A glutamate on one of the target's strands stands out at this site, forming an acidic patch with a nearby aspartate, away from a helix rich in arginines and hydrophobic side chains. The target is a 3'-5' exonuclease from Salmonella enterica, possibly one domain of it, and the binder is a helical minibinder of 93 residues.

Target: MTSSRVYLDTESTGLSPADDALLEIAITDDSGTPLLNTLICPPETFTAWPAAQAVHGITPAMVRDAPTLYALAPAIRAAVKDQDVIIYNAEFDAGFLGDLLAGAQSVQCWYAGLGPPRRRMVRVARRLVSAAP

Starting binder: SEEEDKKVRKILKKLFKRLLRFMRAVRKGELTPEEKELEYMRLRRKGKKLLKKHGKKFPEVFELFFLALDVGFAEDGASDEEIEAFEAFVNVL

The predicted pose of the binder on its target:
Amino acid sequence: MTSSRVYLDTESTGLSPADDALLEIAITDDSGTPLLNTLICPPETFTAWPAAQAVHGITPAMVRDAPTLYALAPAIRAAVKDQDVIIYNAEFDAGFLGDLLAGAQSVQCWYAGLGPPRRRMVRVARRLVSAAP
Amino acid sequence: SEEEDKKVRKILKKLFKRLLRFMRAVRKGELTPEEKELEYMRLRRKGKKLLKKHGKKFPEVFELFFLALDVGFAEDGASDEEIEAFEAFVNVL
């Protein structure tokens, strides 16, 4: 039914899970088929986000009638259940999605320095150069 | 197909060159905190879009991109060794 791996990305009002809110979530499977792709209506206290809007183009008007994160929770839980979830940056942490990812088989969150990422960066770069024709 | 791969590699090379410029700019202290944060968000978004489309075929290339983005965004920026290693791959990409 579902693949063993899903790709998750979000857009938000800013970079801080403590101070910011999600505005969009997309979850796709290995074949590129969307499992979830929706805007999110943030809490009422978020009325504008000009820096983030300059980057992703999501306006307050666009999210006004979108479902809340709370309303989306069952769909998010279903999409990640028993999956290896790939999230590509350090902006992800428990604060944005938190318990919603609890049913995942794994979550790849490599930015937070779960090892020495700087040494790994150089190692990967050098390996790729050696593999080039 | 080979033609599709060449097109994707060209797109990736442009993105990696932009990341290299970001790494250098942070290292040289040429960006305000606001400019650094904005460019980080832009690079992150572009990387996310391409990862979604091409990550399965180029997994190590995208791994490098996001590792380098994090290294470049670090408070002290990337070291000379880190920039040199990253640039070496950009040149053969």
């Amino acid at each position: 039914m579902t693949s063993s791996r899903v790709y998750l990305d979000t857009e938000s009002t800013g970079l801080s899970p403590a101070d910011d809110a999600l505005l969009e979530i997309a979850i796709t499977d290995d074949s590129g088929t969307p499992l979830l792709n929706t805007l999110i209506c943030p809490p009422e206290t978020f009325t504008a986000w000009p820096a983030a809007q300059a980057v992703h183009g999501i306006t307050p008007a666009m999210v006004r009638d979108a479902p809340t994160l709370y309303a989306l929770a069952p769909a998010i839980r279903a999409a990640v259940k028993d999956q290896d979830v790939i999230i590509y940056n350090a902006e992800f942490d428990a604060g944005f999605l938190g318990d919603l990812l609890a049913g995942a088989q794994s979550v790849q969150c490599w930015y937070a320095g779960l090892g020495p990422p700087r040494r790994r960066m150089v190692r990967v770069a050098r390996r790729l150069v050696s593999a080039a024709p | 197909s080979e033609e599709e791969d060449k097109k994707v590699r060209k797109i990736l090379k442009k993105l990696f060159k932009r990341l290299l410029r970001f790494m250098r700019a942070v290292r040289k202290g040429e960006l305000t905190p606001e400019e650094k944060e904005l460019e980080y968000m832009r690079l992150r978004r572009k990387g996310k879009k391409l990862l979604k489309k091409h990550g399965k075929k180029f997994p190590e290339v995208f791994e490098l991109f996001f590792l380098a983005l994090d290294v470049g965004f670090a408070e002290d920026g990337a070291s000379d060794e880190e920039i040199e290693a990253f640039e070496a791959f950009v040149n053969v990409l």

The structures and effects described here are computed predictions, and binding has not been measured. Binder helix 2 runs past the acidic pair, Asp9 and Glu11, while helices 3 and 4 meet the target helix around Met121. Each trial mutates the baseline, the best binder up to that point.

## Trial 1: Position 45

R45H replaces a helix 2 arginine that forms a salt bridge with target Glu11 and rests on Val55 and His56. The modelled interface improves, and this becomes the baseline. Histidine hydrogen-bonds to Glu11 and keeps both packing partners, so a compact ring may suit this spot better than a long, charged chain.

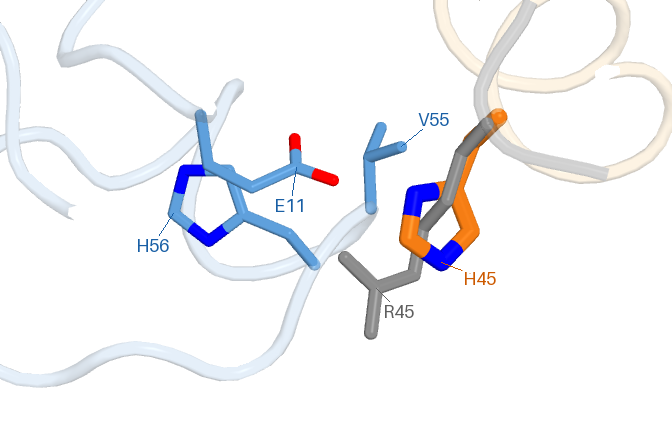
R45H beside Glu11, Val55 and His56, with the old side chain gray, the new one orange and target residues blue. The close-ups each come from a single predicted structure, whose polar contacts are dashed; the text counts only contacts that most of the models share.

## Trial 2: Positions 51 and 85

L51I alters a helix 2 contact with target Tyr88 and Trp110, and A85D a helix 4 contact with Val122. The calculation is indifferent, and the baseline stays. Isoleucine meets the same rings, while aspartate adds a salt bridge to target Arg126 without evident benefit.

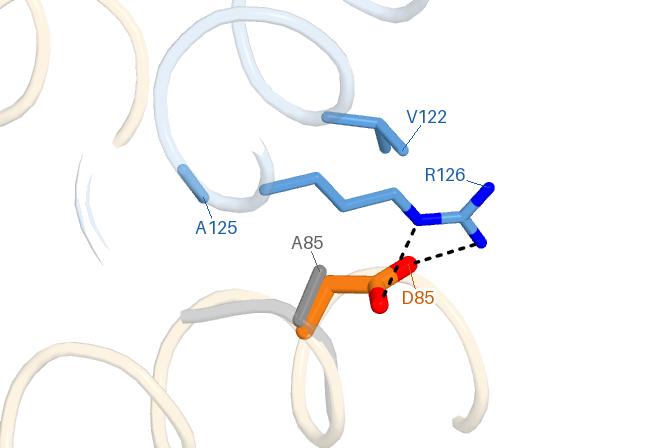
A85D with target Val122, Ala125 and Arg126.

## Trial 3: Helices 2 and 3

M41I, K52E, F66Y and F73Q come together. Met41 lies against target Leu15, Ala51 and Val55, and Lys52 against Asp9 and Tyr88; Phe66 touches Tyr111, and Phe73 grazes Leu15. The calculation strongly disfavors the set and finds no reliable binding arrangement. Putting glutamate near target Asp9 could cause repulsion, though no mutation is isolated.

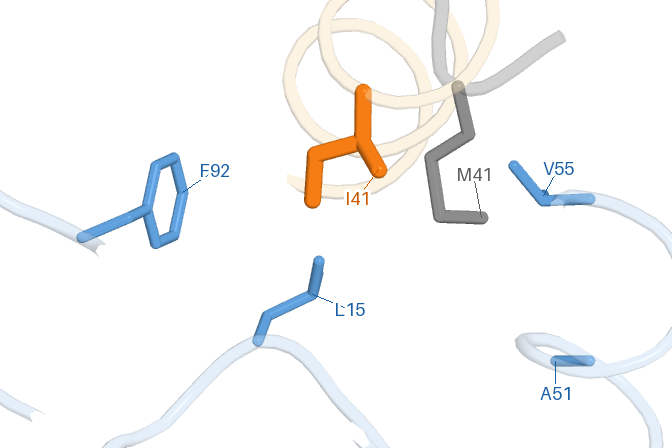
M41I with target Leu15, Ala51, Val55 and Phe92.

## Trial 4: Helix 2 and a loop

The mutations are L38K, H45R, L51M and F58Y. Leu38 brushes target Ala51 and Val55, His45 bonds to Glu11, Leu51 meets Tyr88 and Trp110, and Phe58 has no lasting partner. A weaker binder is expected. Arg45 regains its salt bridge and the other contacts change little. Undoing the first trial's gain may contribute.

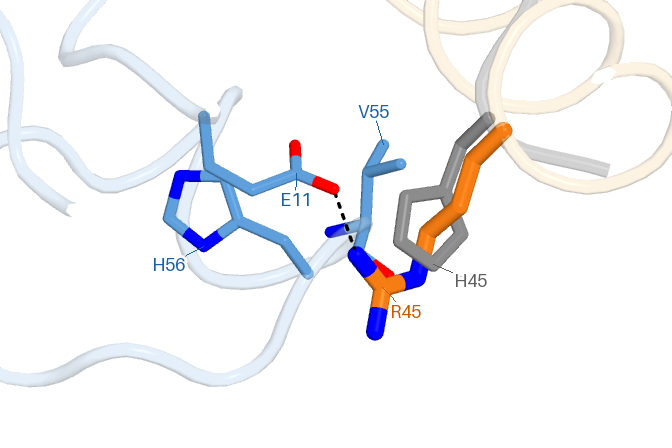
H45R with target Glu11, Val55 and His56.

## Trial 5: Positions 45 and 85

H45F removes the histidine bonded to target Glu11, and A85D replaces the alanine on Val122. The predicted effect is positive, and both enter the baseline. Phe45 packs against target Glu11, Val55 and His56, and Asp85 pairs with Arg126. Credit cannot be divided, but a hydrogen bond from position 45 appears dispensable.

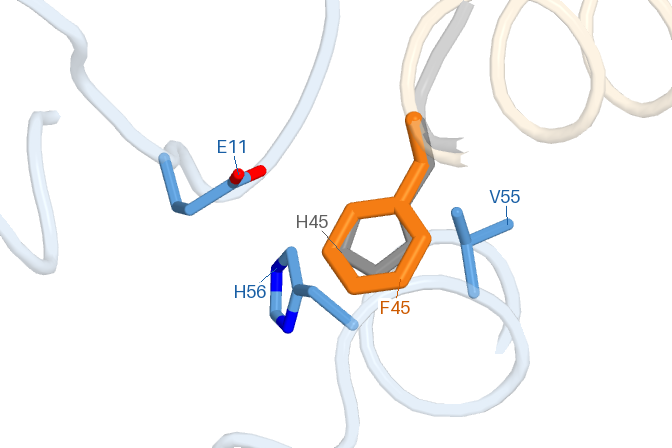
H45F with target Glu11, Val55 and His56.

## Trial 6: Lysine 48 and other sites

This trial combines K48R, L51G, G55S and G77A. Lys48 engages target Asp9, Glu11, Tyr88 and the Thr10 backbone, and Leu51 covers Tyr88 and Trp110. Gly55 skims Trp110, while the Gly77 backbone bonds to Arg118.

The combination is computed to be unfavorable. Arg48 trades Glu11 for Asp93, Ala77 keeps its bond, and Gly51 and Ser55 hydrogen-bond to Tyr88. Those bonds may not repay the lost leucine packing, and glycine can also destabilize a helix.

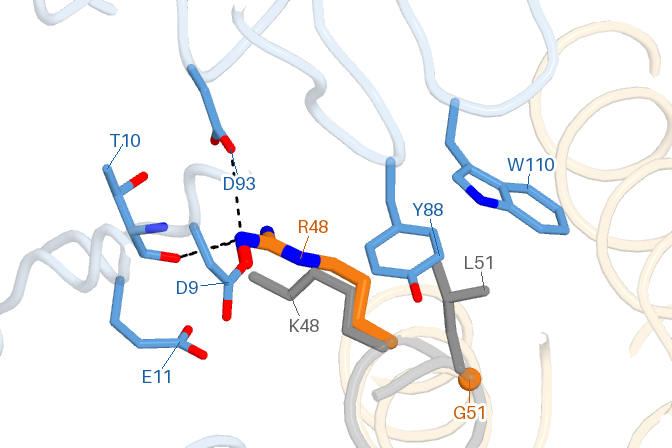
K48R and L51G with target Asp9, Thr10, Glu11, Tyr88, Asp93 and Trp110.

## Trial 7: Position 70

D70N neutralizes a helix 3 aspartate that hydrogen-bonds to target Tyr111. The modelled interface is essentially unchanged, and the baseline stands. Asparagine makes the same bond, which apparently needs no charge.

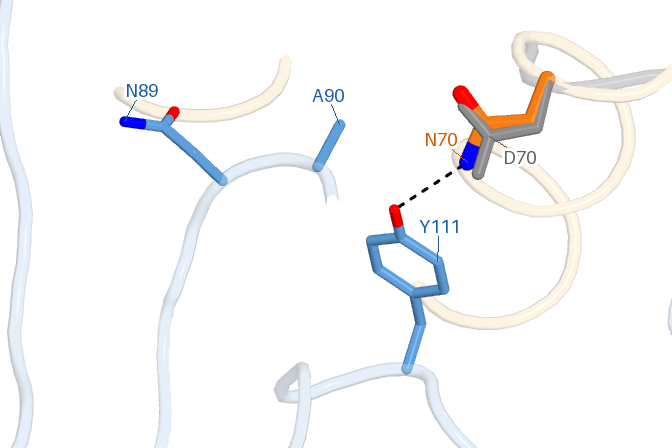
D70N with target Asn89, Ala90 and Tyr111.

## Trial 8: Positions 51 and 70

L51I, at the contact with target Tyr88 and Trp110, joins D70N, at the bond to Tyr111. The predicted effect is neutral, so neither is retained. Both keep their partners, as is common with conservative swaps.

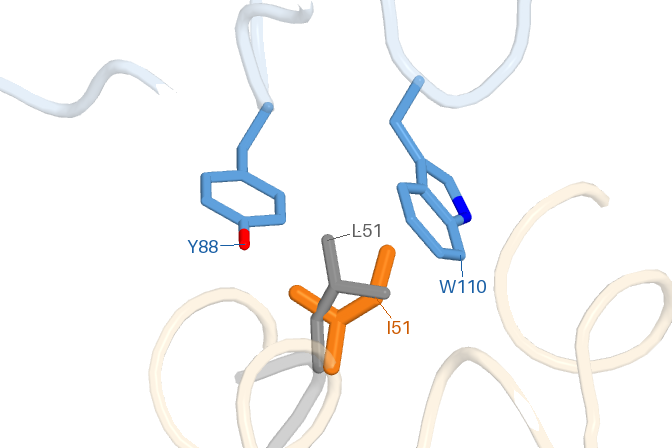
L51I with target Tyr88 and Trp110.

## Trial 9: Position 38

L38I reshapes the helix 2 leucine resting on target Ala51. The calculation has no preference, and leucine stays. Isoleucine also reaches Ala51, suggesting that either hydrophobic shape serves.

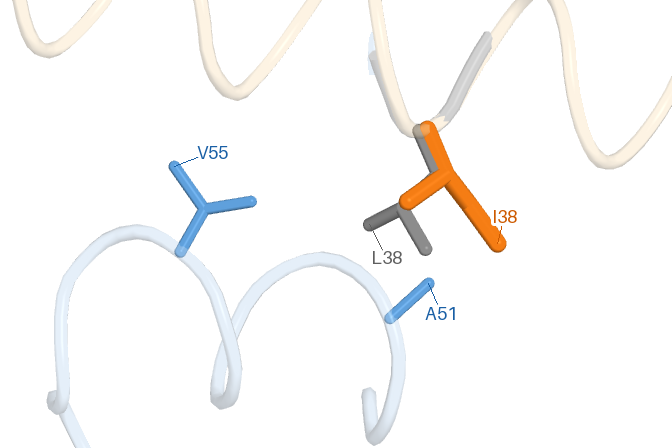
L38I with target Ala51 and Val55.

## Trial 10: Position 59

P59V replaces a helix 3 proline that only grazes target Trp110. Predicted binding is about the same, leaving the baseline in place. Valine sits more fully on the ring, but that contact seems to add little.

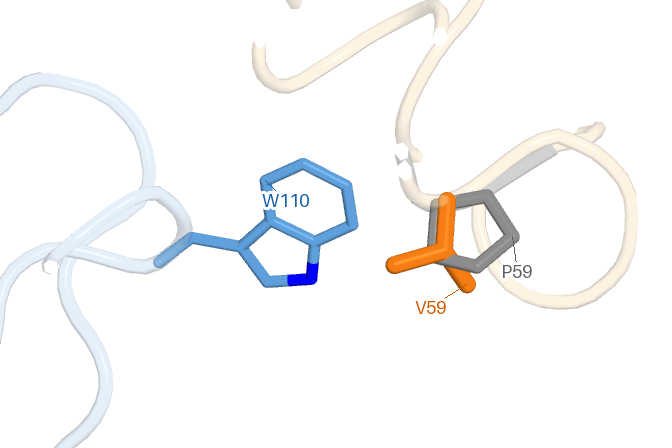
P59V with target Trp110.

## Trial 11: Position 38 again

L38K puts a charge in place of the leucine on target Ala51. The modelled interface deteriorates. Lysine leaves Ala51 and merely brushes Ala54 and Val55. Since isoleucine is tolerated, this nonpolar patch probably prefers a hydrophobic partner, and the same mutation may contribute to the loss in trial 4.

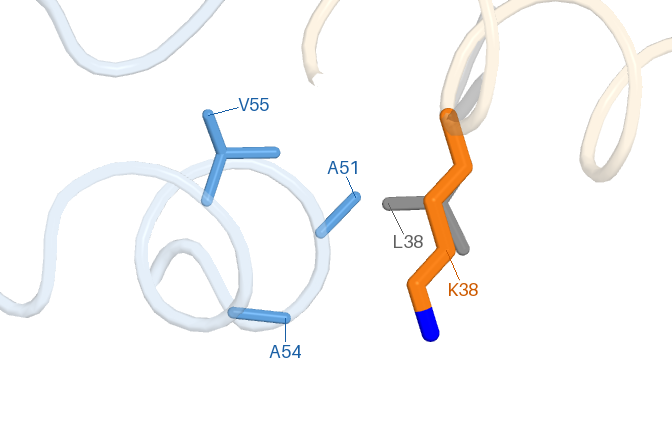
L38K with target Ala51, Ala54 and Val55.

## Trial 12: Positions 48 and 52

K48R and K52R replace two lysines that both contact target Asp9 and Tyr88, with Lys48 also reaching Thr10 and Glu11. The predicted effect is strongly negative. The salt bridges from both positions survive, although Arg52 stops packing on Asp9 and Tyr88. The bulkier guanidinium groups may fit poorly, but the contacts hardly explain so large a loss.

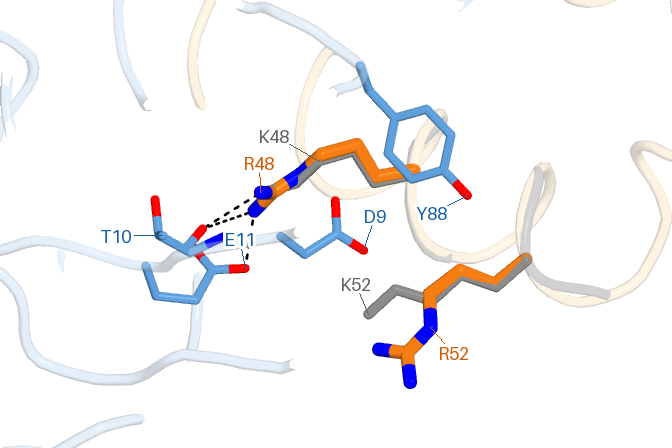
K48R and K52R with target Asp9, Thr10, Glu11 and Tyr88.

## Trial 13: Positions 45 and 51

F45R removes the ring lying on target Glu11, Val55 and His56, and L51M changes the leucine on Tyr88 and Trp110. This pair is disfavored by the calculation. Methionine keeps its partners, and arginine bonds to Glu11 and the His56 backbone. A preference for rings at position 45 would fit trials 1 and 4 too, though methionine may share responsibility.

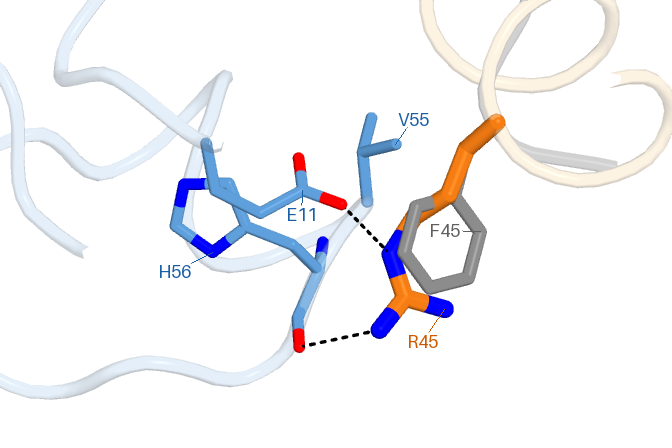
F45R with target Glu11, Val55 and His56.

## Trial 14: Around the acidic patch

R44S, F45H, L51I and D70N are applied together. Arg44 packs on target Phe92 and pairs with Asp93, and Phe45 covers Glu11, Val55 and His56. Leu51 meets Tyr88 and Trp110, and Asp70 bonds to Tyr111.

A much stronger binder is expected, and all four pass into the baseline. Ser44 and Asn70 both hydrogen-bond to target Asn89, His45 bonds to Glu11, and Ile51 keeps its partners. Binder Lys48 switches from Glu11 to Asp93, perhaps because Arg44 has vacated it. L51I and D70N were neutral in trial 8, which points toward positions 44 and 45 or a cooperative effect.

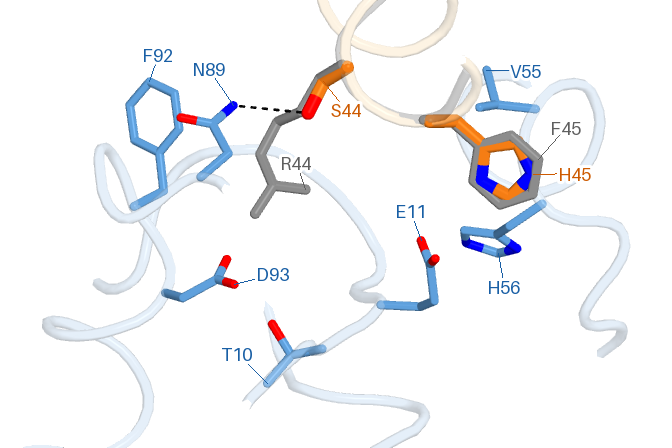
F45H and R44S with target Thr10, Glu11, Val55, His56, Asn89, Phe92 and Asp93.

## Trial 15: Across three helices

Here K48R accompanies P59M, F62N and E82D. Lys48 bridges target Asp9 and Asp93, Pro59 and Phe62 contact Trp110, and Glu82 pairs with Arg118. The modelled interface deteriorates sharply. Asp82 keeps its pairing, but Arg48 exchanges Asp93 for Glu11, Met59 packs on Trp110 without the backbone bond, and Asn62 scarcely reaches it. Lost aromatic packing and the rearranged charges are both plausible causes.

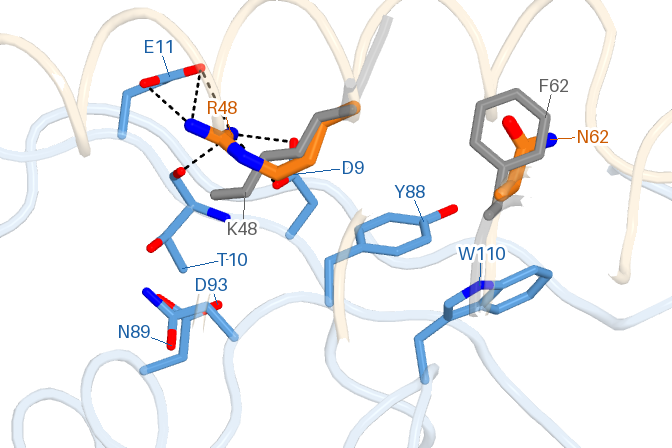
K48R and F62N with target Asp9, Thr10, Glu11, Tyr88, Asn89, Asp93 and Trp110.

## Trial 16: Nonpolar positions

The set is M41K, P59K, F89W and V92L. Met41 nestles among target Leu15, Ala51, Ala52 and Val55, and the Pro59 backbone bonds to Trp110. Phe89 touches Leu128 and Val129, and Val92 touches Val129 and Ala132. The result is computed to be highly unfavorable. The enlarged helix 4 residues keep their partners, while Lys41 loses Ala51 and Lys59 loses the bond. A charge in the nonpolar pocket at position 41 may be costly.

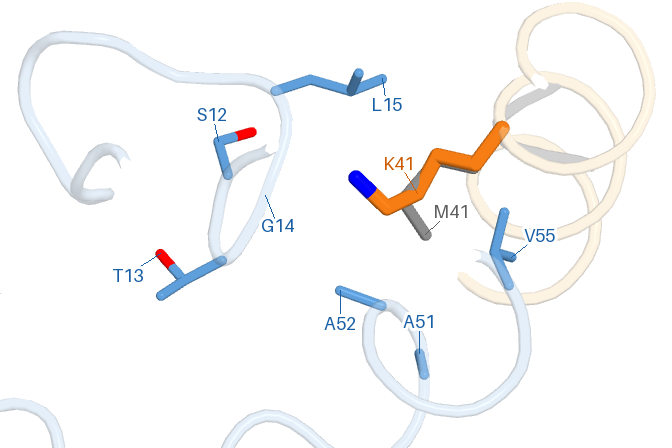
M41K with target Ser12, Thr13, Gly14, Leu15, Ala51, Ala52 and Val55.

## Trial 17: All four helices

V8T, M41L, N70D and D85A come next. Val8 has no stable target contact, and Met41 occupies the pocket by target Leu15. Asn70 bonds to Asn89 and Tyr111, and Asp85 pairs with Arg126. A far weaker binder is predicted. Leu41 misses target Ala51 and Ala52, Asp70 keeps only Tyr111, and Ala85 cannot form the salt bridge. These losses may add up.

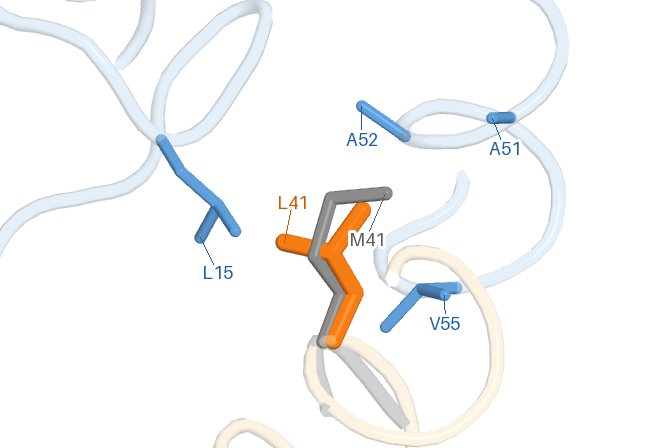
M41L with target Leu15, Ala51, Ala52 and Val55.

## Trial 18: Lysines and leucines

K52W and K56H replace lysines paired with target Asp9 and Asp30, respectively. L64Y and L67T replace leucines packed around target Met121. The calculation heavily disfavors this variant and cannot place it with confidence. Removing salt bridges while disturbing the hydrophobic contact could explain that, though the individual effects are unknown.

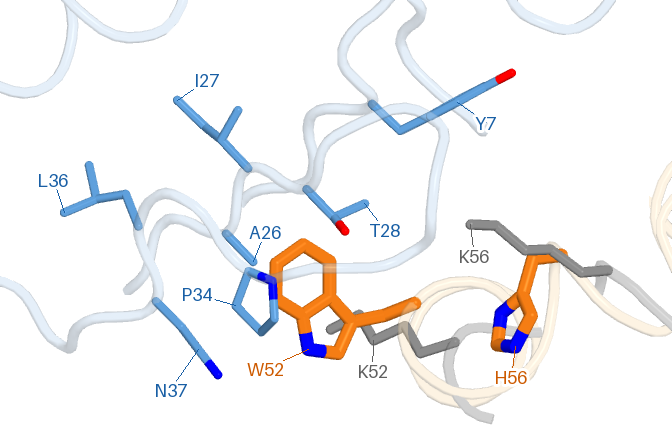
K52W and K56H with target Tyr7, Ala26, Ile27, Thr28, Pro34, Leu36 and Asn37.

## What the target wants

The best design comes from trial 14 and carries R44S, R45H, L51I, D70N and A85D. Its interface is modelled confidently, and it is strongly favored over the start.

Final binder: SEEEDKKVRKILKKLFKRLLRFMRAVRKGELTPEEKELEYMRLSHKGKKLIKKHGKKFPEVFELFFLALNVGFAEDGASDEEIEDFEAFVNVL

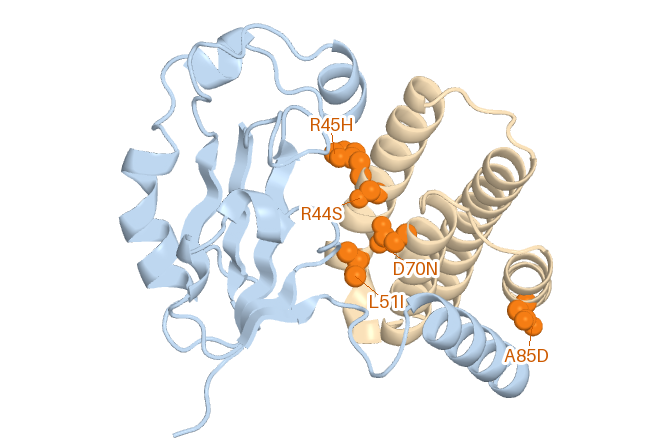
The final complex, with the target pale blue, the binder pale orange and side chains that differ from the start as orange spheres.

Along binder helix 2, the predictions favor lysines at 48 and 52 facing target Asp9, and a ring at 45 over Glu11, Val55 and His56, where histidine beats arginine. They favor leucine or isoleucine at 38 and 51, and methionine at 41. Small, neutral polar residues at 44 and 70 share target Asn89 in the best design, although their benefit appears only in combination.

In the model, binder Phe62 covers target Trp110, while Leu64, Leu67, Val71 and Phe89 form a hydrophobic face against the helix bearing Met121. Binder Glu60, Glu82 and Asp85 pair with target Arg127, Arg118 and Arg126. These roles rest mainly on contacts, as none was tested alone.

The predictions argue against lysine at 38 and against paired arginines at 48 and 52. Every variant that replaces Met41, Lys48 or Lys52 fares worse, though always alongside other mutations. Added salt bridges do not reliably help, and the calculation appears to favor charges that fit closely with the surrounding nonpolar packing intact.